Designing a minibinder against a Caldimicrobium pyrophosphokinase

The site poses a problem of mixed chemistry: a largely helical surface where aromatic rings lie among acidic, basic and small polar groups. A binder must cover the rings without burying an unpartnered charge. The target is 2-amino-4-hydroxy-6-hydroxymethyldihydropteridine pyrophosphokinase from Caldimicrobium sp., possibly just one domain of it. All structures and binding outcomes here are computed, not measured.

Target: MVCAPPTTLKKVYLALGTNLGDRIKNLRLALSQLRERGVHILKVSKVYESPPLGFESQNLFLNLVLLAETSLSPQALFFEAKCVEFSLGRKRVQDYADREIDIDIIFYEDLIIDTEYLKIPHPRALERAFVMLPLLEIASEFIHPGFGLTIKELAKNFERSLNNQEIWEYKAIPEDFL

Starting binder, 67 residues: FKEFKKFLKKFKKDEYFSPFYKYFEKQFKKLENYKKGKNTDFTEEDYKIFLEDFRSFLRLYKFYKKQ

Predicted structure:
């Protein structure tokens, strides 16, 4: 017998990234604020470090992926994630700046959403080692709703592109990180 | 409803908020039809979701304005 909560909880995967300021503190604060906003974190990947993709910066990124449950709709989750970004220092000026935190929705259950502001599954996730490596770690058997293949199978299909990307595990993680 | 529509219209031309305006405009029209008893697949659960989406949007708007 399942002891269900009063509201239906949805399984979601979020990707977090940071390349400005105290990067570990930014990740920790983002996790804390997500919890305060109704995102119940179930698993968190290792933290990975990589050079910036798609723009010039001397600041290396730290990235992680998490599995969570939430009663938030996909739209409300997006709005609350953006609130966390602004709370930690996001400006409404240029998006190609270094950033205290970026939060992306990768998956929301098995939904496919394609609107002007919200695309789920995230359209660039399979191309990015800083998303796929953490996903392989915590979600290897998850079935991508767009392809009908597991993350493990998709990583094999994108192996050449993923292996060409510079990335490594970041190991200086404090005991109170979570 | 009229005050809600006026509030949303200020985002129609804003590059950052324009996509959110389209979403809420669509949902608001469904809500109007629901209240008028017209044919709709809009449920009480959909209304509850609409209110929660809007509350989250307003929190985002407050952060954006502080910039």

The binder presents its second helix (including positions 19 to 24), its third (including 53 to 64) and loop residues 16 and 67. Every mutation is in the binder and is made on the running best, initially the starting design.

The first mutant changes P to I at position 19, F to Y at 63 and Y to L at 64. P19 touches target E116 and Y117, F63 target C83, F86 and S87, and Y64 target F86 and R92. Against the running best, its predicted binding is judged worse. I19 loses target E116, Y63 loses C83, and L64 loses R92, having no hydroxyl to hydrogen bond with it. Any of these losses could matter.

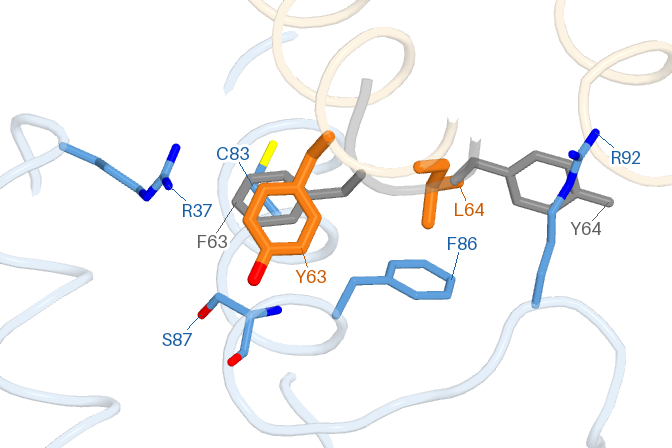
F to Y at 63 and Y to L at 64 near target C83, F86 and R92, with old side chains gray, new ones orange and target residues blue. Here and below, any dashes link polar atoms that lie close in one sampled model; the text follows the consensus of the predictions, so the two can differ.

Next come I to G at position 49, which grazes target S73, and F to D at 63, the ring against target C83 and F86. This form is predicted to grip far less tightly, and no reliable pose emerges. A carboxylate probably suits that nonpolar patch poorly, and glycine may loosen the helix.

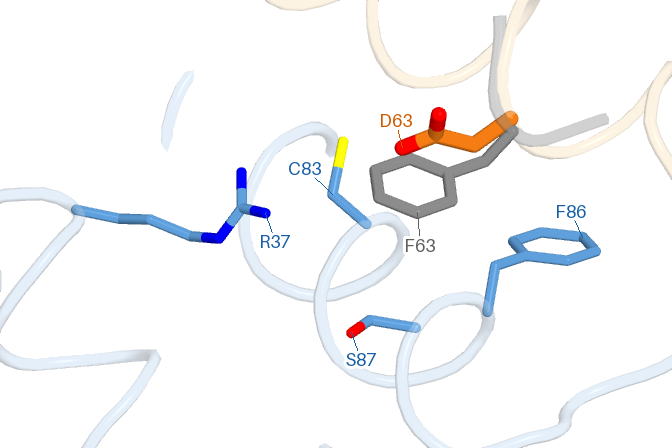
F to D at 63, laid onto the earlier pose, near target C83, F86 and S87.

Another mutant takes D to F at position 53, S to D at 56 and F to I at 57. D53 and S56 hydrogen bond to target S73 and E80 respectively, and F57 meets target F79. The modelled interaction becomes far weaker, with no trustworthy placement. Phenylalanine cannot make the bond to serine, and D56 would plausibly repel target E80.

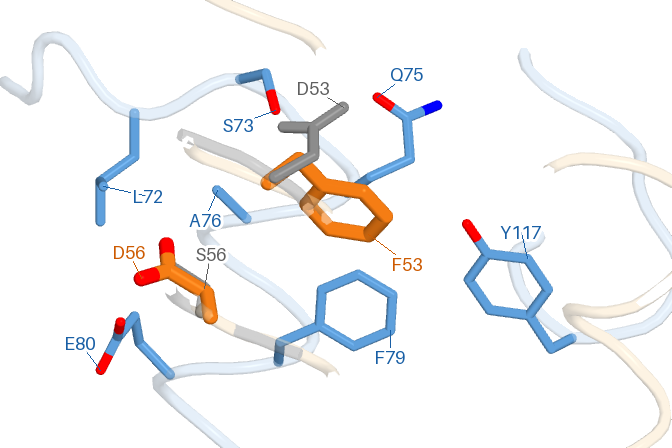
D to F at 53 and S to D at 56, laid onto the earlier pose, near target S73 and E80.

F to I at position 57 returns with P to Q at 19 and R to K at 59. Besides the contacts of F57 and P19 with target F79, E116 and Y117, this involves R59's salt bridge to target E80. Computed binding is judged far worse, and the pose is uncertain. Lysine keeps the charge but may not reproduce arginine's reach, though the cause is unresolved.

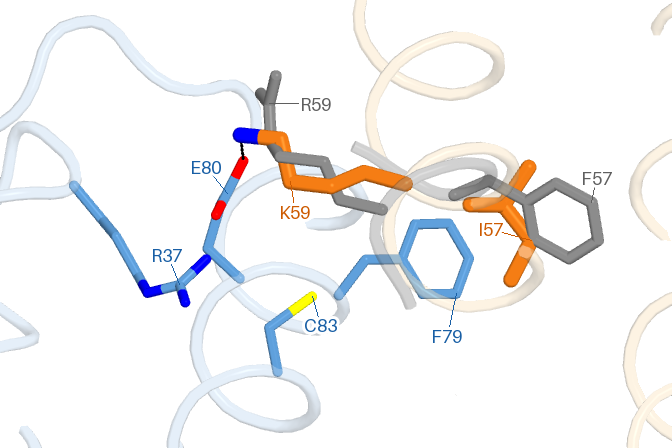
R to K at 59 and F to I at 57 near target R37, F79 and E80.

Now the mutations are F to H at position 20, F to W at 24 and L to N at 60. F20 lies against target F78, F79 and Y117, F24 against target F79, and L60 against target K82 and F86. The predicted grip is far looser, without a dependable pose. Putting two polar groups against these rings is a likely cost.

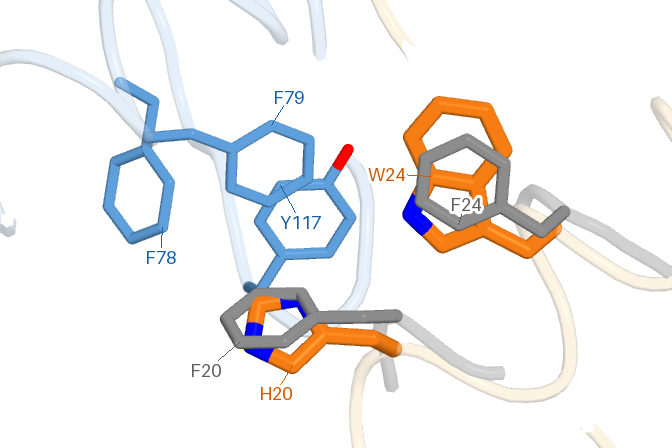
F to H at 20 and F to W at 24, laid onto the earlier pose, near target F78, F79 and Y117.

K to L at position 22 is combined with F to M at 57 and R to K at 59. The original residues engage target E116, F79 and E80 respectively. The expected interaction is far weaker than the running best's, and its geometry is unsettled. Removing one salt bridge while altering the other may be responsible.

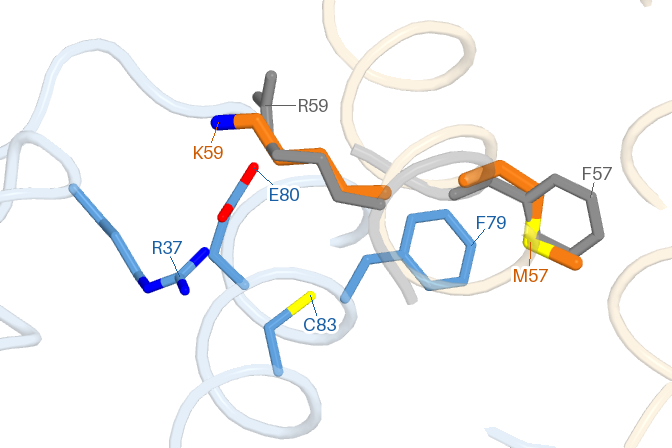
R to K at 59 and F to M at 57, laid onto the earlier pose, near target F79 and E80.

The following mutant has Y to F at positions 16 and 23, which touch target F86 and Q75 respectively, and E to Q at 52, which skims target A76. Its predicted binding is judged better, and it becomes the running best. F16 keeps its contact and F23 adds target Y117. Q52 rests on target L72 and A76 and hydrogen bonds to the backbone of S71 and S73. An amide can donate to backbone carbonyls where a carboxylate cannot, a plausible but unisolated explanation.

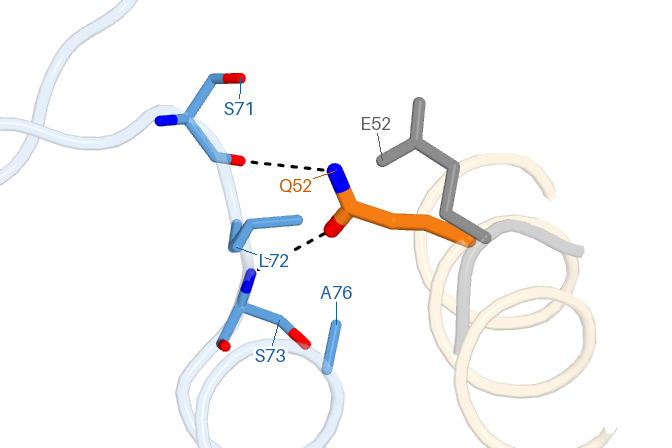
E to Q at 52 near target S71, L72, S73 and A76.

On that background come F to L at position 23, Y to H at 64 and Q to F at 67. F23 touches target Q75 and Y117, while Y64 and Q67 both meet target F86 and R92. This form is modelled to hold less tightly. L23 adds target F79, but H64 loses R92, F67 makes no lasting contact, and binder F63 leaves target F86. The binder's tail seems to be lifting away.

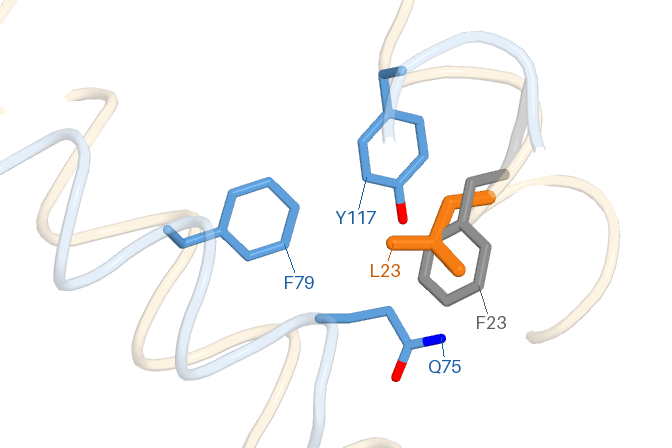
F to L at 23 near target Q75, F79 and Y117.

Then P goes to Y at position 19, beside target E116 and Y117; F to W at 57, on target F79; and R to Y at 59, paired with target E80. The computed interaction is far weaker, with no credible pose. Tyrosine cannot keep the salt bridge, and the larger rings may crowd the interface.

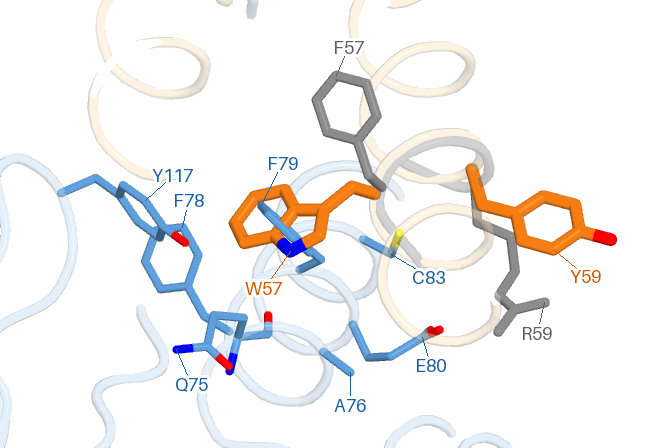
R to Y at 59 and F to W at 57, laid onto the earlier pose, near target F79 and E80.

F to Q at position 23, against target Q75 and Y117, is paired with D to S at 53, hydrogen bonded to target S73. Predicted binding comes out far worse. Q23 keeps only target Y117, while S53 still bonds to S73. Losing nonpolar surface or the aspartate's charge may hurt, but these modest contact changes hardly explain so large a drop.

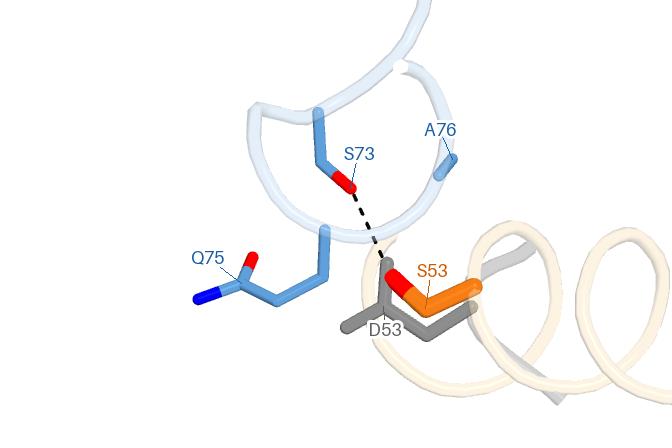
D to S at 53 near target S73, Q75 and A76.

The next mutant carries E to Q at position 45, which brushes target A4, and F to I at 63, on target C83, F86 and S87. It is predicted to grip more tightly, and both mutations are kept. Q45 has no lasting contact. I63 retains target C83 and F86, and binder D53 gains a hydrogen bond to the backbone of target A76. A compact hydrophobe may seat the helix better, though removing E45's charge could also contribute.

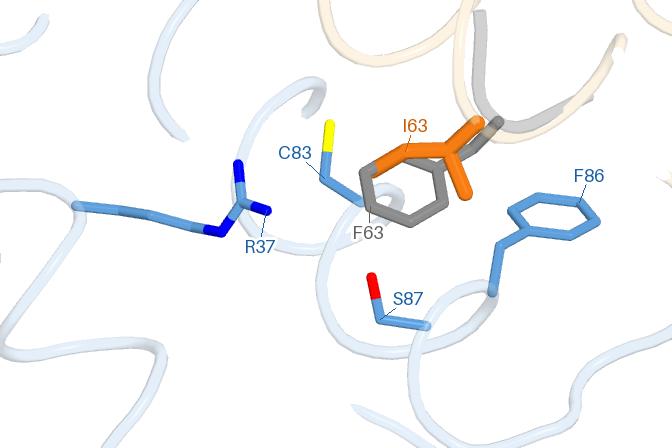
F to I at 63 near target C83, F86 and S87.

Next are F to N at position 20, Q to V at 52 and Y to W at 64. These touch, respectively, the target's aromatic cluster, its S71 to A76 stretch, and its F86 and R92. The modelled interaction is far weaker. W64 keeps both partners, but N20 reaches only target F79 and V52 loses the backbone hydrogen bonds, making those two the likelier causes.

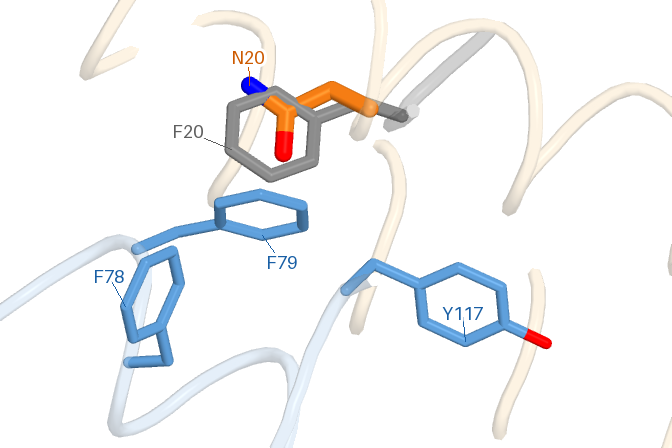
F to N at 20 near target F78, F79 and Y117.

Another combination is F to L at position 57, on target F79; L to V at 60, on target K82, C83 and F86; and K to R at 66, outside the interface. Its computed binding is judged worse. L57 and V60 keep their partners, and V60 adds target F79, so lost contacts do not explain it. Valine's poorer helix propensity might.

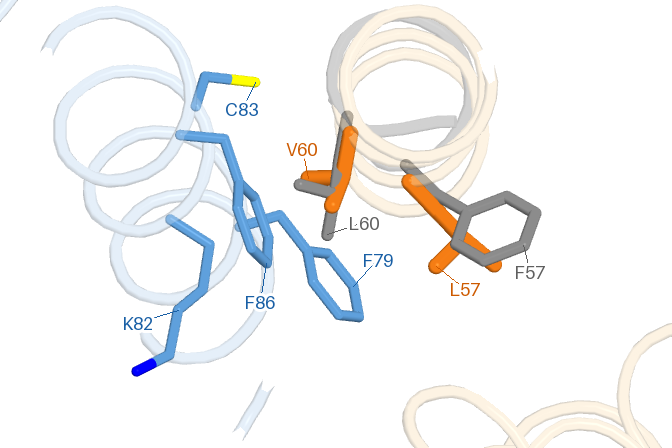
L to V at 60 and F to L at 57 near target F79, K82, C83 and F86.

F to V at position 24 comes with Q to K at 52, replacing a ring on target F79 and the amide bonded to target S71 and S73. The expected grip is far looser. V24 no longer holds target F79, and K52 bonds only to S71, losing the packing on L72 and A76. Valine appears too short, and lysine a partial substitute at best.

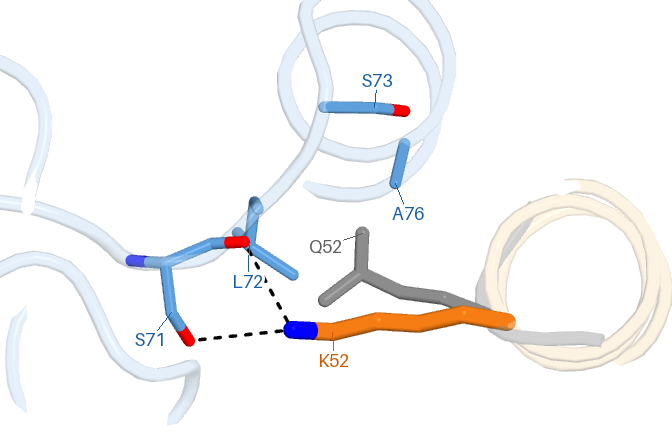
Q to K at 52 near target S71, L72, S73 and A76.

Then come K to E at position 22, salt bridged to target E116; F to L at 24, on target F79; and K to R at 65, at the fringe of target R92. The predicted interaction is weaker. Neither E22 nor L24 holds a contact, and R65 stays marginal. Charge reversal probably repels target E116, and leucine apparently lacks the ring's reach.

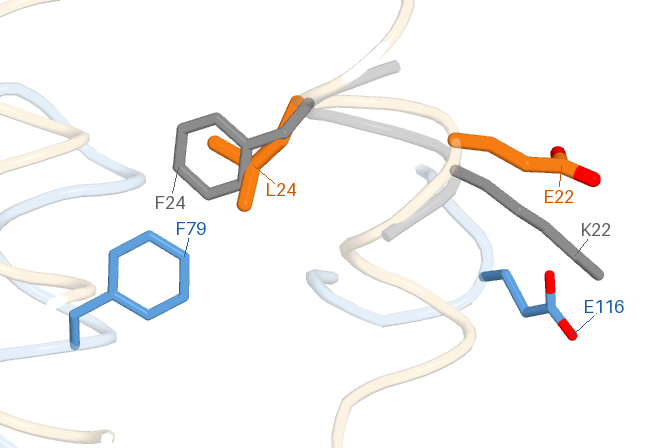
K to E at 22 and F to L at 24 near target F79 and E116.

The following mutant has E to D at position 15 and E to K at 25, neither in steady contact, and F to A at 57, on target F79. Its modelled binding is judged better, and all three are carried forward. A57 still touches target F79, D15 and K25 stay clear, and binder K65 now approaches the like-charged target R92. The contacts do not explain the gain. A methyl may let the helix settle where larger replacements do not, but the other mutations could be responsible.

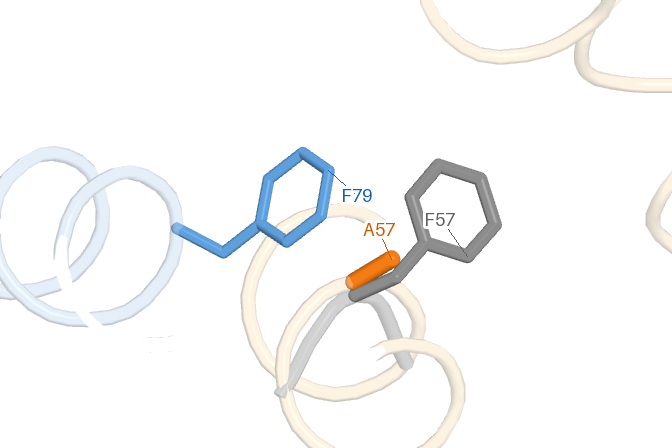
F to A at 57 beside target F79.

L to F at position 31 and K to Y at 48, both without regular target contact, join Q to N at 67, which rests on target R92. This form is predicted to grip less tightly. F31 stays clear, Y48 reaches target P5, and N67 bonds to the backbone of target F86 and R90. However, binder P19 loses target Y117 and binder K22 loses its salt bridge, which may outweigh those gains.

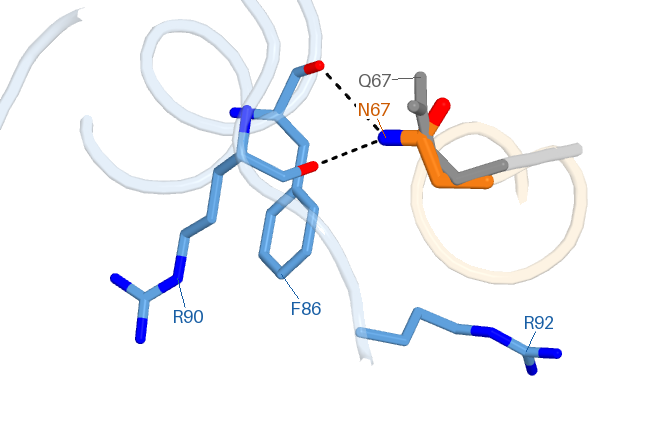
Q to N at 67 near target F86, R90 and R92.

A further mutant changes F to L at position 16, on target F86; F to M at 20, on target F78, F79 and Y117; and Q to D at 52, bonded to the target backbone. The computed interaction is far weaker. L16 shifts to target V93, M20 loses F78, and D52 loses the hydrogen bonds, while binder P19 disengages. Several anchors appear to loosen together.

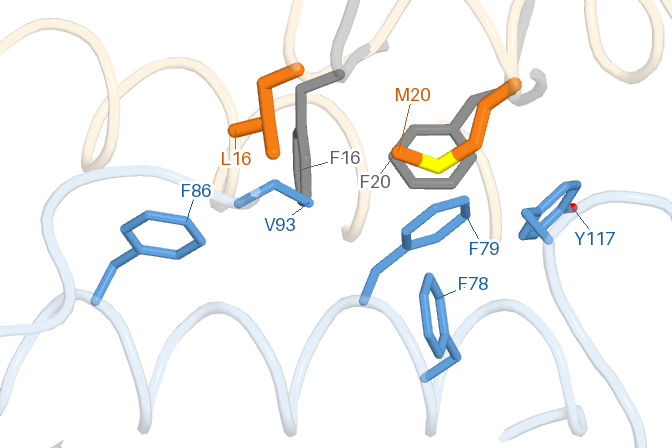
F to M at 20 and F to L at 16 near target F78, F79, F86, V93 and Y117.

The overall best carries Y to F at 16 and 23, E to Q at 45 and 52, F to I at 63, E to D at 15, E to K at 25 and F to A at 57. It has a confidently modelled interface and is predicted to bind far better than the start.

Final binder: FKEFKKFLKKFKKDDFFSPFYKFFKKQFKKLENYKKGKNTDFTEQDYKIFLQDFRSALRLYKIYKKQ

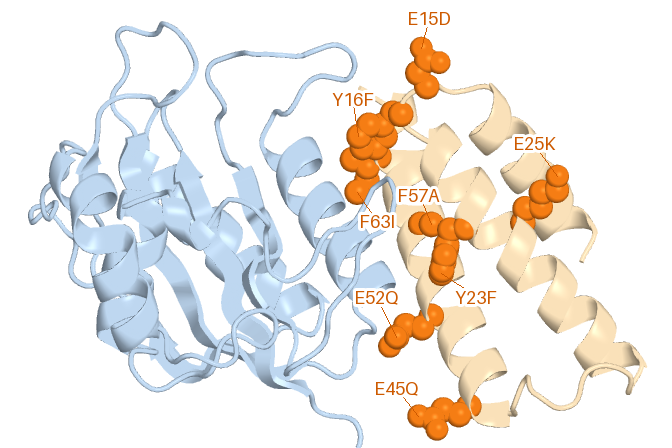
The whole final complex, with the target pale blue, the binder pale orange and side chains that differ from the start as orange spheres.

Since mutations always came in groups, the preferences at single positions are inferences. The predictions favor nonpolar cover for the target's rings: binder phenylalanines at 20, 23 and 24 over target F78, F79 and Y117, with P19 alongside, and F16, L60, I63 and Y64 around target F86. At 57, alanine is enough.

Around that core, they favor glutamine at binder position 52 for the backbone of target S71 and S73, aspartate at 53 for S73, serine at 56 and arginine at 59 for E80, and lysine at 22 for E116. They disfavor acids facing the target's glutamates, polar replacements in the hydrophobic core, smaller side chains at 20 or 24, and new peripheral contacts that cost established ones.